# An Antibody on a Helix-Turn-Helix Surface: Replacements at the Interface

The surface covered here is built mostly from helices, and it mixes greasy patches with charged side chains of both signs. It belongs to the HTH arsR-type domain-containing protein from a Thermoprotei archaeon. ArsR-type proteins are typically DNA-binding transcription regulators. The binder is an antibody Fv, a heavy and a light variable domain.

Target sequence: MPEKILSVTEALRNPRRRLIVSYLIERLEVPFSKLARELNMSAGTLYNHLAILLRVGLINMYRKRGRVFVRINEELLINKRVNKCVSSV

Starting antibody: VH: EVQLVESGGGLVQPGGSLRLSCAASGFTFSDALMNWVRQAPGKGLEWVGFIRNKRYGSTTEYSTSVKGRFTISRDNSKNTLYLQMNSLRAEDTAVYYCARMRFLLGFDFWGQGTLVTVSS VL: DIQMTQSPSSLSASVGDRVTITCRASSSVLYFHWYQQKPGKAPKLLIYDATNLQSGVPSRFSGSGSGTDYTLTISSLQPEDFATYYCQQSDFLIATFGQGTKLEIK

Backbone model:
């Protein structure tokens, strides 16, 4: 089994995933294709990183008017759980 | 060209109040996450707090050292950041900087600061 | 709260020296930055996210590290590099600075 990422901290040890999160925090929601282009990632590479971020709850993904969108988890940013989520207790 | 200019510093007695302003230009102010950082004479940098951009509802967070006494606000129509300081103490004596944060990627632009001196 | 502890607090060095400044966080951090501040001036962002040089920063500056231990290196010190250096974490928008490292001319 490939290494299992179980926490926000583990997910963000990878610098590409930190870049994705930083981009999404600023913009809240972007189309998948725009995210791939802006970050200079192949669709496959981006999808693999997003799957990890989705599993740990940092993002959501959904379809809207035929396009796939990626959105940062607003609860982590708006309420005090952002400060506690990093600490994991 | 990005510019941040603080004003409103001065001498104030303990228990007094003072309002600082930071005039911003050269970027879309309403999209920016804006911070106050202070530096006591001869000391290091201390984060005071921030105000989120319009998209996040312009909500605020404060360091424990100032929470309840200081209020950060913004007027996006005037491209201006404010710091209302109440119940001032001697330990609040510092140069106060406004700074723009690129979400998680550090403070990329700083003003030149305004000095606040709290003394009897 | 996360504490950021820099070492050394001050040092003297000569032009041309290789200089290393370290910063230790009290717990693991993810978003880490370095700033330079000259007397009477505002701080200036030097390195963001541990290793990336901010625009306009000379290549003699470099950053490394992860988790709790981070390092700023100046490969060949120049006269304009005498300043105070601060580390800073910004995990999820909350900022904490180290106490600073003053670099003086020998």
């Amino acid at each position: 089994m490939p290494e299992k990422i179980l926490s926000v901290t583990e997910a963000l040890r990878n610098p590409r995933r930190r870049l994705i999160v930083s981009y999404l925090i600023e913009r809240l929601e972007v189309p998948f294709s725009k995210l791939a282009r802006e970050l200079n990632m192949s669709a496959g590479t981006l999808y693999n990183h997003l799957a990890i971020l989705l599993r740990v709850g940092l993002i959501n993904m959904y379809r809207k008017r035929g396009r796939v969108f990626v959105r940062i988890n607003e609860e982590l940013l708006i309420n005090k759980r952002v400060n506690k989520c990093v600490s994991s207790v | 060209e990005v510019q941040l200019v603080e004003s409103g510093g001065g001498l104030v007695q303990p228990g007094g109040s003072l309002r600082l302003s930071c005039a911003a230009s050269g970027f879309t102010f309403s999209d920016a996450l804006m911070n106050w950082v202070r530096q006591a004479p001869g000391k290091g940098l201390e984060w005071v707090g921030f105000i989120r951009n319009k998209r996040y509802g312009s909500t605020t967070e404060y360091s424990t050292s100032v929470k309840g006494r200081f209020t950060i606000s913004r007027d996006n129509s005037k491209n201006t950041l404010y710091l209302q300081m109440n119940s001032l103490r001697a330990e609040d004596t510092a140069v106060y900087y406004c700074a723009r944060m690129r979400f998680l990627l550090g403070f990329d632009f700083w003003g030149q600061g305004t000095l606040v001196t709290v003394s009897s | 709260d996360i504490q950021m502890t820099q070492s050394p607090s001050s040092l003297s060095a000569s032009v041309g020296d290789r200089v290393t400044i370290t910063c230790r966080a009290s717990s693991s951090v993810l978003y880490f930055h370095w700033y330079q501040q000259k007397p009477g001036k505002a701080p200036k962002l030097l390195i963001y996210d541990a290793t990336n040089l901010q625009s306009g920063v000379p290549s003699r500056f470099s950053g490394s590290g992860s988790g709790t231990d981070y390092t700023l290196t100046i490969s060949s010190l120049q006269p304009e590099d005498f300043a105070t250096y601060y580390c800073q974490q910004s995990d999820f928008l909350i900022a904490t600075f180290g106490q600073g490292t003053k670099l003086e001319i020998k």

Residues are counted straight along each chain, not by an antibody numbering scheme. A computed score of the interface, not a laboratory measurement, stands behind every effect on binding described below, and the structures are computed too.

In the starting model, the heavy chain covered target residues S22, I25, E26, R27, L28 and L77. Heavy R52, R55 and Y56 hydrogen-bonded to the target's backbone, while heavy F103, L104 and L105 supplied hydrophobic contact. The light chain sat over target L12, R18 and V82, where light D49 formed a salt bridge with R18. Each variant below was compared with the parent, the best design up to that point. A variant predicted to bind better became the next parent; otherwise the parent stayed.

## 1. Light Y31K + light F92R

Under light Y31K + F92R, the predicted affinity of this binder moved sharply downward, so the parent stayed. In the parent, Y31 in CDR-L1 hydrogen-bonded to the backbone of target R18 and packed against that residue, while F92 in CDR-L3 lay against target V82. The model could not place the variant reliably, so its new contacts are unknown. A likely reason is charge: K31 would bring a positive group to the positive R18.

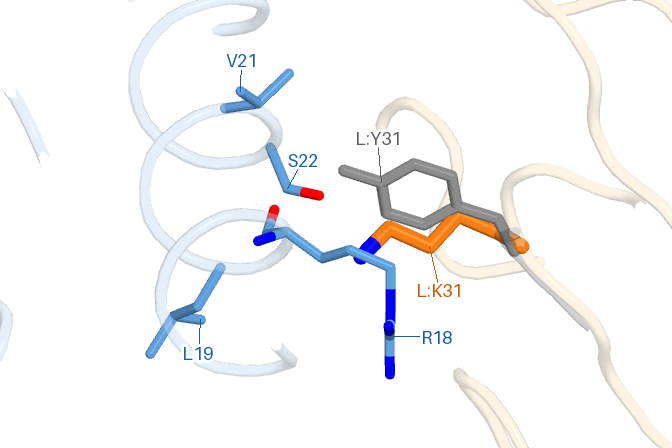
Light Y31K laid onto the parent's pose, with the old side chain gray, the new one orange and target residues R18, L19, V21 and S22 blue. Here and below, any dashes link polar atoms that lie close in one sampled model; a bond that most other predictions lack is treated as absent in the text.

## 2. Heavy R55S + light D49N

Swap in heavy R55S + light D49N and the binder ended up, by prediction, far weaker; neither replacement was kept. R55 in CDR-H2 had hydrogen-bonded to the backbone of target E26 and packed on R27. D49 in CDR-L2 had held target R18 in a salt bridge. Asparagine is neutral and cannot form that salt bridge, which may explain part of the loss, but the two changes were made together and the variant's pose was uncertain.

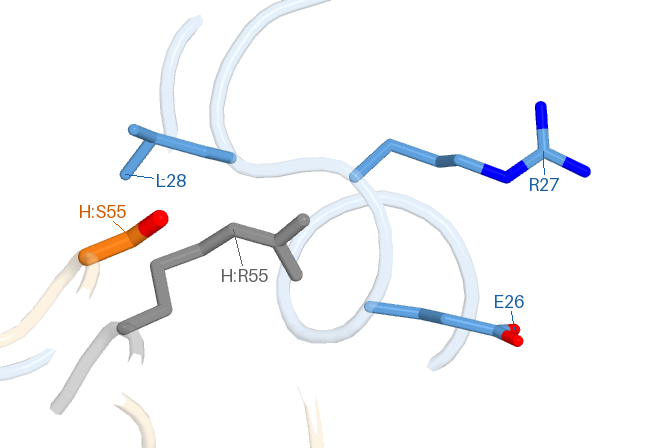
Heavy R55S beside target residues E26, R27 and L28.

## 3. Heavy R52N + light D49F

The binder bearing heavy R52N + light D49F was predicted to stick to the target far worse than the parent, which therefore remained in place. Heavy R52, in CDR-H2, had hydrogen-bonded to the backbone of target L77, and light D49 had paired with R18. Phenylalanine carries no charge to answer R18, a plausible source of trouble. No dependable pose emerged, so the share owed to R52N stays open.

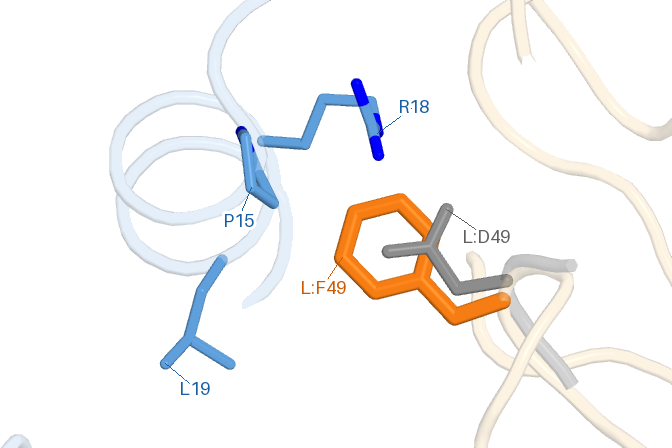
Light D49F laid onto the parent's pose, near target residues P15, R18 and L19.

## 4. Heavy L104G + light L30F

As a result of heavy L104G + light L30F, predicted affinity increased, and both replacements passed into the new parent. Heavy L104, in CDR-H3, had packed on target I25; G104 instead made a hydrogen bond from its own backbone to S22. In CDR-L1, light L30 had touched L12, and F30 reached both T9 and L12. The larger aromatic ring probably suited this mostly greasy spot, though the pair does not show which change mattered more. Elsewhere, heavy L105 gained contact with I25 and light Y31 with S22, while heavy R55 now lay close to R27, a residue of like charge.

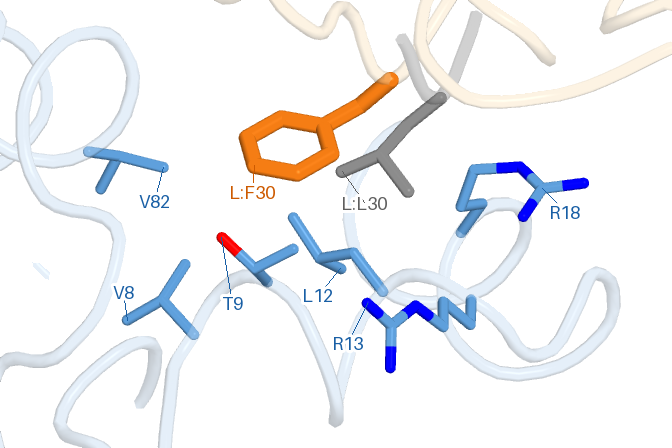
Light L30F among target residues V8, T9, L12, R13, R18 and V82.

## 5. Heavy D31T + light F92L

The model said that heavy D31T + light F92L weakened the interface with the target, and the parent was retained. Heavy D31, in CDR-H1, had made only glancing contact with target E26 and R27, and T31 merely grazed E26. Light F92 had by now come to rest on L77; L92 packed on K80 instead. Giving up an aromatic ring against a hydrophobic residue may have cost something, but the pair does not isolate it.

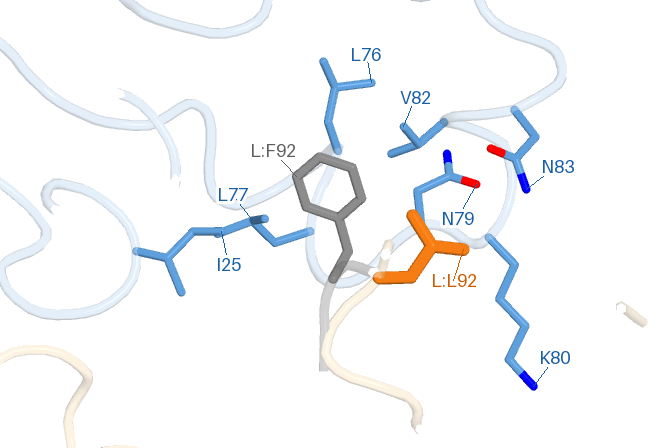
Light F92L with target residues I25, L76, L77, N79, K80, V82 and N83.

## 6. Heavy R102P + light F92Y

Under heavy R102P + light F92Y, the predicted affinity moved downward, and the parent carried on unchanged. Heavy R102, in CDR-H3, had formed a salt bridge with target E26. P102 has no charge and only grazed that residue. Light Y92 still packed on L77, as F92 had. The lost charge pair is the more visible difference, although a contribution from the tyrosine cannot be excluded.

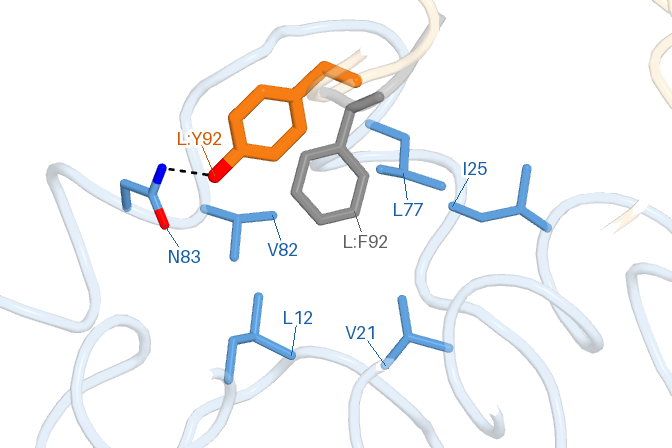
Light F92Y with target residues L12, V21, I25, L77, V82 and N83.

## 7. Heavy N53T + heavy Y56R

Swap in heavy N53T + Y56R and the binder ended up, by prediction, much weaker than the parent, which kept its place. Both positions lie in CDR-H2. N53 had hydrogen-bonded to the backbone of target E26, and T53 only brushed against E26. R56 kept the hydrogen bond Y56 had made to the I25 backbone and added a salt bridge with E74, but its packing on I25 disappeared, as did that of heavy L105. The lost N53 hydrogen bond may have contributed; the contacts do not fully account for so large a drop.

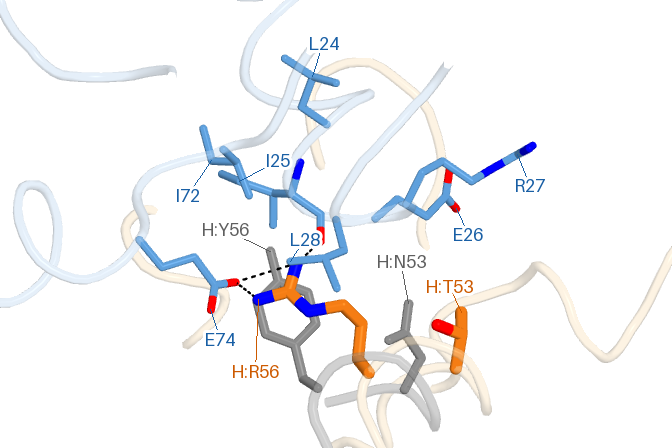
Heavy N53T and Y56R near target residues L24, I25, E26, R27, L28, I72 and E74.

## 8. Heavy Y56V + light D91Y

The binder bearing heavy Y56V + light D91Y was predicted to stick to the target worse than the parent, so neither replacement went forward. Heavy Y56 had hydrogen-bonded to the I25 backbone and packed on target I25, L28 and E74. V56, smaller and without a polar group on its side chain, only skimmed L77. That loss is a reasonable explanation. Light D91, in CDR-L3, had no lasting contact, and Y91 just grazed K80 and N83, while light F30 gained contact with V8.

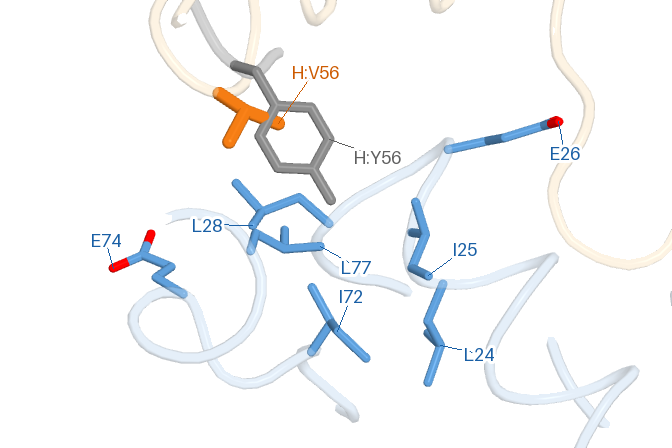
Heavy Y56V with target residues L24, I25, E26, L28, I72, E74 and L77.

## 9. Light Y31K + light F92H

As a result of light Y31K + F92H, predicted affinity decreased sharply, and the parent was left as it was. Y31 had hydrogen-bonded to the R18 backbone and packed on target R18 and S22; F92 had packed on L77. The model gave no trustworthy position for either new side chain. As an inference, lysine near the positive R18 is again unfavorable, while histidine is more polar than the phenylalanine that had faced L77.

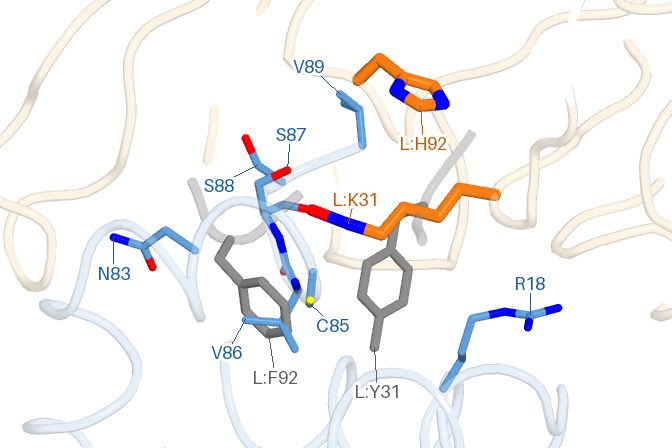
Light Y31K and F92H near target residues R18, N83, C85, V86, S87, S88 and V89.

## 10. Light F30W + light D49W

The model said that light F30W + D49W greatly weakened the interface with the target, and the parent stayed. W30 actually touched more than F30 had: it packed on target V8, T9 and L12 and hydrogen-bonded to T9. W49 packed on R18 and L19, but D49's salt bridge with R18 was gone. Losing that charge pair probably outweighed the added contact. Heavy G104 also lost its backbone hydrogen bond to S22, and light Y31 its packing there.

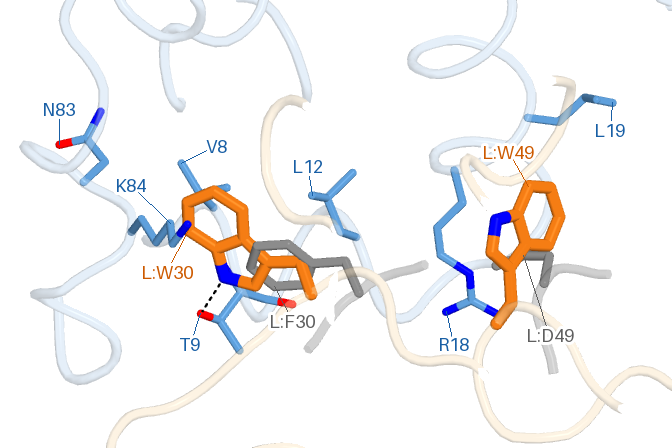
Light F30W and D49W with target residues V8, T9, L12, R18, L19, N83 and K84.

## 11. Heavy F103L + light D49N

Under heavy F103L + light D49N, the predicted affinity moved steeply downward, so the parent survived. Heavy F103, in CDR-H3, had packed on target L19 and Y23, whereas L103 only grazed E26. Light N49 still hydrogen-bonded to R18, but without the negative charge of D49. Lost aromatic packing and a lost salt bridge both plausibly hurt, and this pair cannot separate them.

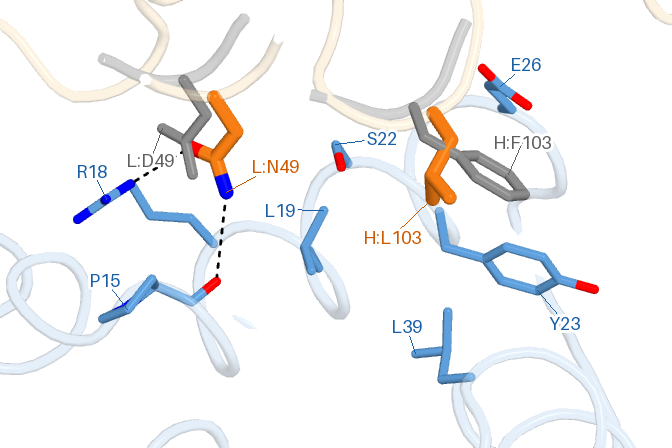
Heavy F103L and light D49N near target residues P15, R18, L19, S22, Y23, E26 and L39.

## 12. Heavy R55A + heavy G104Y

Swap in heavy R55A + G104Y and the binder ended up, by prediction, stronger; both replacements joined the new parent. R55 had sat close to target R27, positive beside positive, and had packed on R27 and L28. A55 barely met L28. Y104 kept the backbone hydrogen bond to S22 and added packing on R18 and L19. Relief of like charge and new aromatic contact are both likely helps, not separable here. The pose also shifted: heavy F103 moved from Y23 to I25, and heavy L105 lost its contacts with S22 and I25.

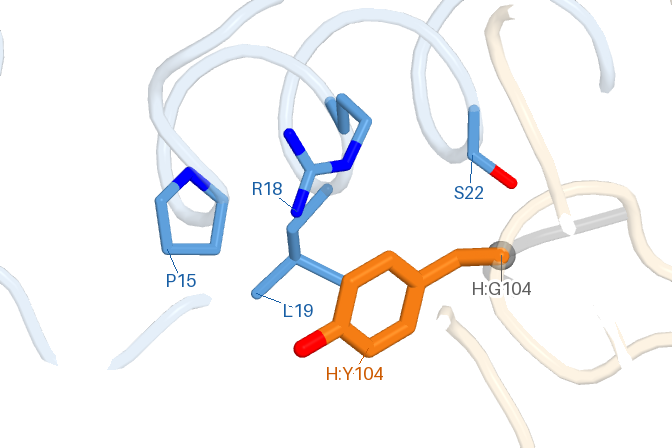
Heavy G104Y against target residues P15, R18, L19 and S22.

## 13. Light D49T + light F92Y

The binder bearing light D49T + F92Y was predicted to stick to the target far worse than the parent, which was kept. D49 had packed on target R18 and formed a salt bridge with it, while F92 had packed on L12, V21, I25 and L77. The variant had no reliable pose. Threonine is uncharged and cannot replace the salt bridge, the likeliest reason for at least part of the decline.

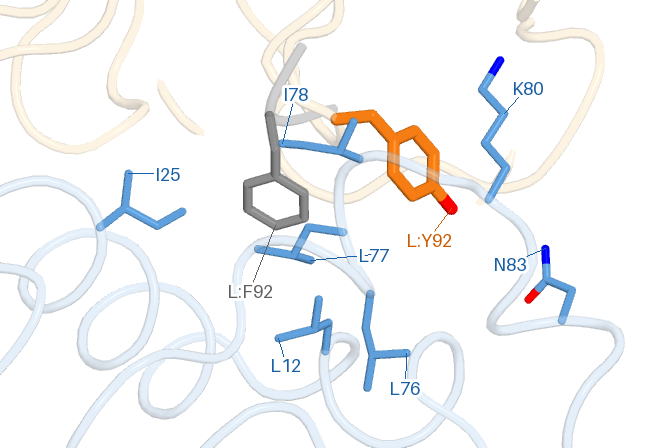
Light F92Y with target residues L12, I25, L76, L77, I78, K80 and N83.

## 14. Light D91S + light A95V

As a result of light D91S + A95V, predicted affinity increased, and both replacements were carried forward. D91 had merely grazed target K84, and A95, also in CDR-L3, had no lasting contact. Neither S91 nor V95 gained one. The contacts therefore do not explain this improvement.

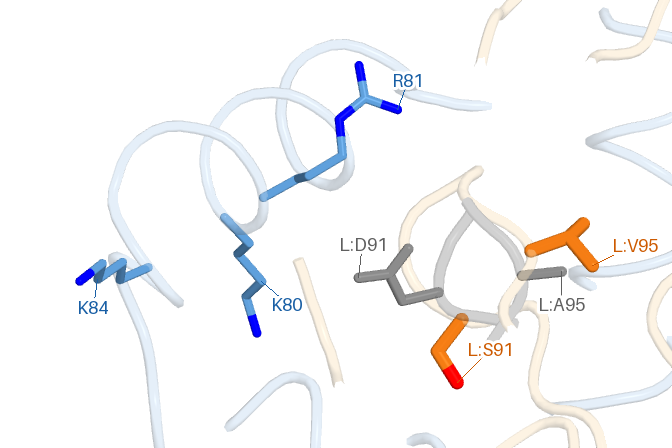
Light D91S and A95V near target residues K80, R81 and K84.

## 15. Heavy L33F + heavy Y56R

The model said that heavy L33F + Y56R strengthened the interface with the target, and the pair entered the new parent. L33, in CDR-H1, had made no lasting contact; F33 packed on target I25 and E26. R56 kept the hydrogen bond to the I25 backbone and formed a salt bridge with E74. The opposite charges and the new aromatic packing both make sense as contributors, but the pose shifted and the two changes came together.

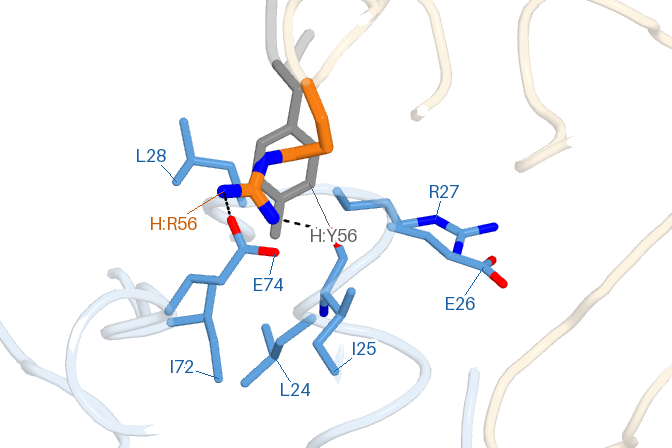
Heavy Y56R with target residues L24, I25, E26, R27, L28, I72 and E74.

## 16. Heavy F33A + heavy R52P

Under heavy F33A + R52P, the predicted affinity moved downward, leaving the parent in place. F33 had packed on target I25 and E26, and R52 had formed a salt bridge with E74. A33 and P52 made no lasting contact. Loss of aromatic surface and of a charge pair probably outweighed a new salt bridge between heavy D31 and target R27. Light F92 also lost its packing on L77.

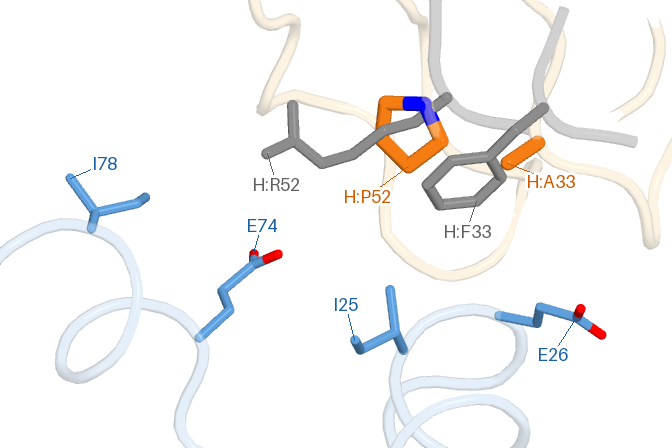
Heavy F33A and R52P near target residues I25, E26, E74 and I78.

## The design that remained

The overall best was the parent that entered variant 16, with a predicted affinity far above the start's. It differs from the starting antibody by heavy L33F, R55A, Y56R and L104Y, and by light L30F, D91S and A95V.

Final antibody: VH: EVQLVESGGGLVQPGGSLRLSCAASGFTFSDAFMNWVRQAPGKGLEWVGFIRNKARGSTTEYSTSVKGRFTISRDNSKNTLYLQMNSLRAEDTAVYYCARMRFYLGFDFWGQGTLVTVSS VL: DIQMTQSPSSLSASVGDRVTITCRASSSVFYFHWYQQKPGKAPKLLIYDATNLQSGVPSRFSGSGSGTDYTLTISSLQPEDFATYYCQQSSFLIVTFGQGTKLEIK

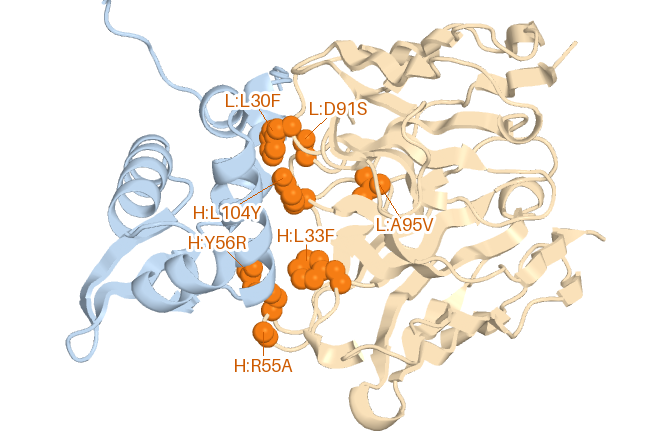
The whole final complex, with the target pale blue, the binder pale orange and the side chains that differ from the start as orange spheres.

## What this target wants from a binder

The predictions favor a negative side chain at light 49, facing target R18. Asparagine, phenylalanine, tryptophan and threonine there all accompanied large predicted losses, though always beside another replacement. Light 31 favors tyrosine, which reaches the backbone of R18 and S22; lysine came with a large loss both times. Light 92 favors phenylalanine near L77, since every alternative tried fared worse in company. At light 30, phenylalanine suits T9 and L12, and tryptophan's extra contacts brought no visible benefit beside the loss of D49.

On the heavy chain, positive residues at 52 and 102 suit target E74 and E26, respectively. Arginine at 56 can also pair with E74, but its outcome depended on its companions: it lost beside N53T and gained beside L33F. Keeping N53 therefore looks prudent. Aromatic residues at 33 and 103 suit the area around I25, and tyrosine at 104 suits R18 and L19.

What to avoid is positive charge set against R18 or R27, and the loss of acids or arginines that already have an opposite partner. Heavy 55 needs more caution: alanine came with a gain and serine with a loss, each in a pair. The benefit at light 91 and 95 remains unexplained, so it offers no chemical rule.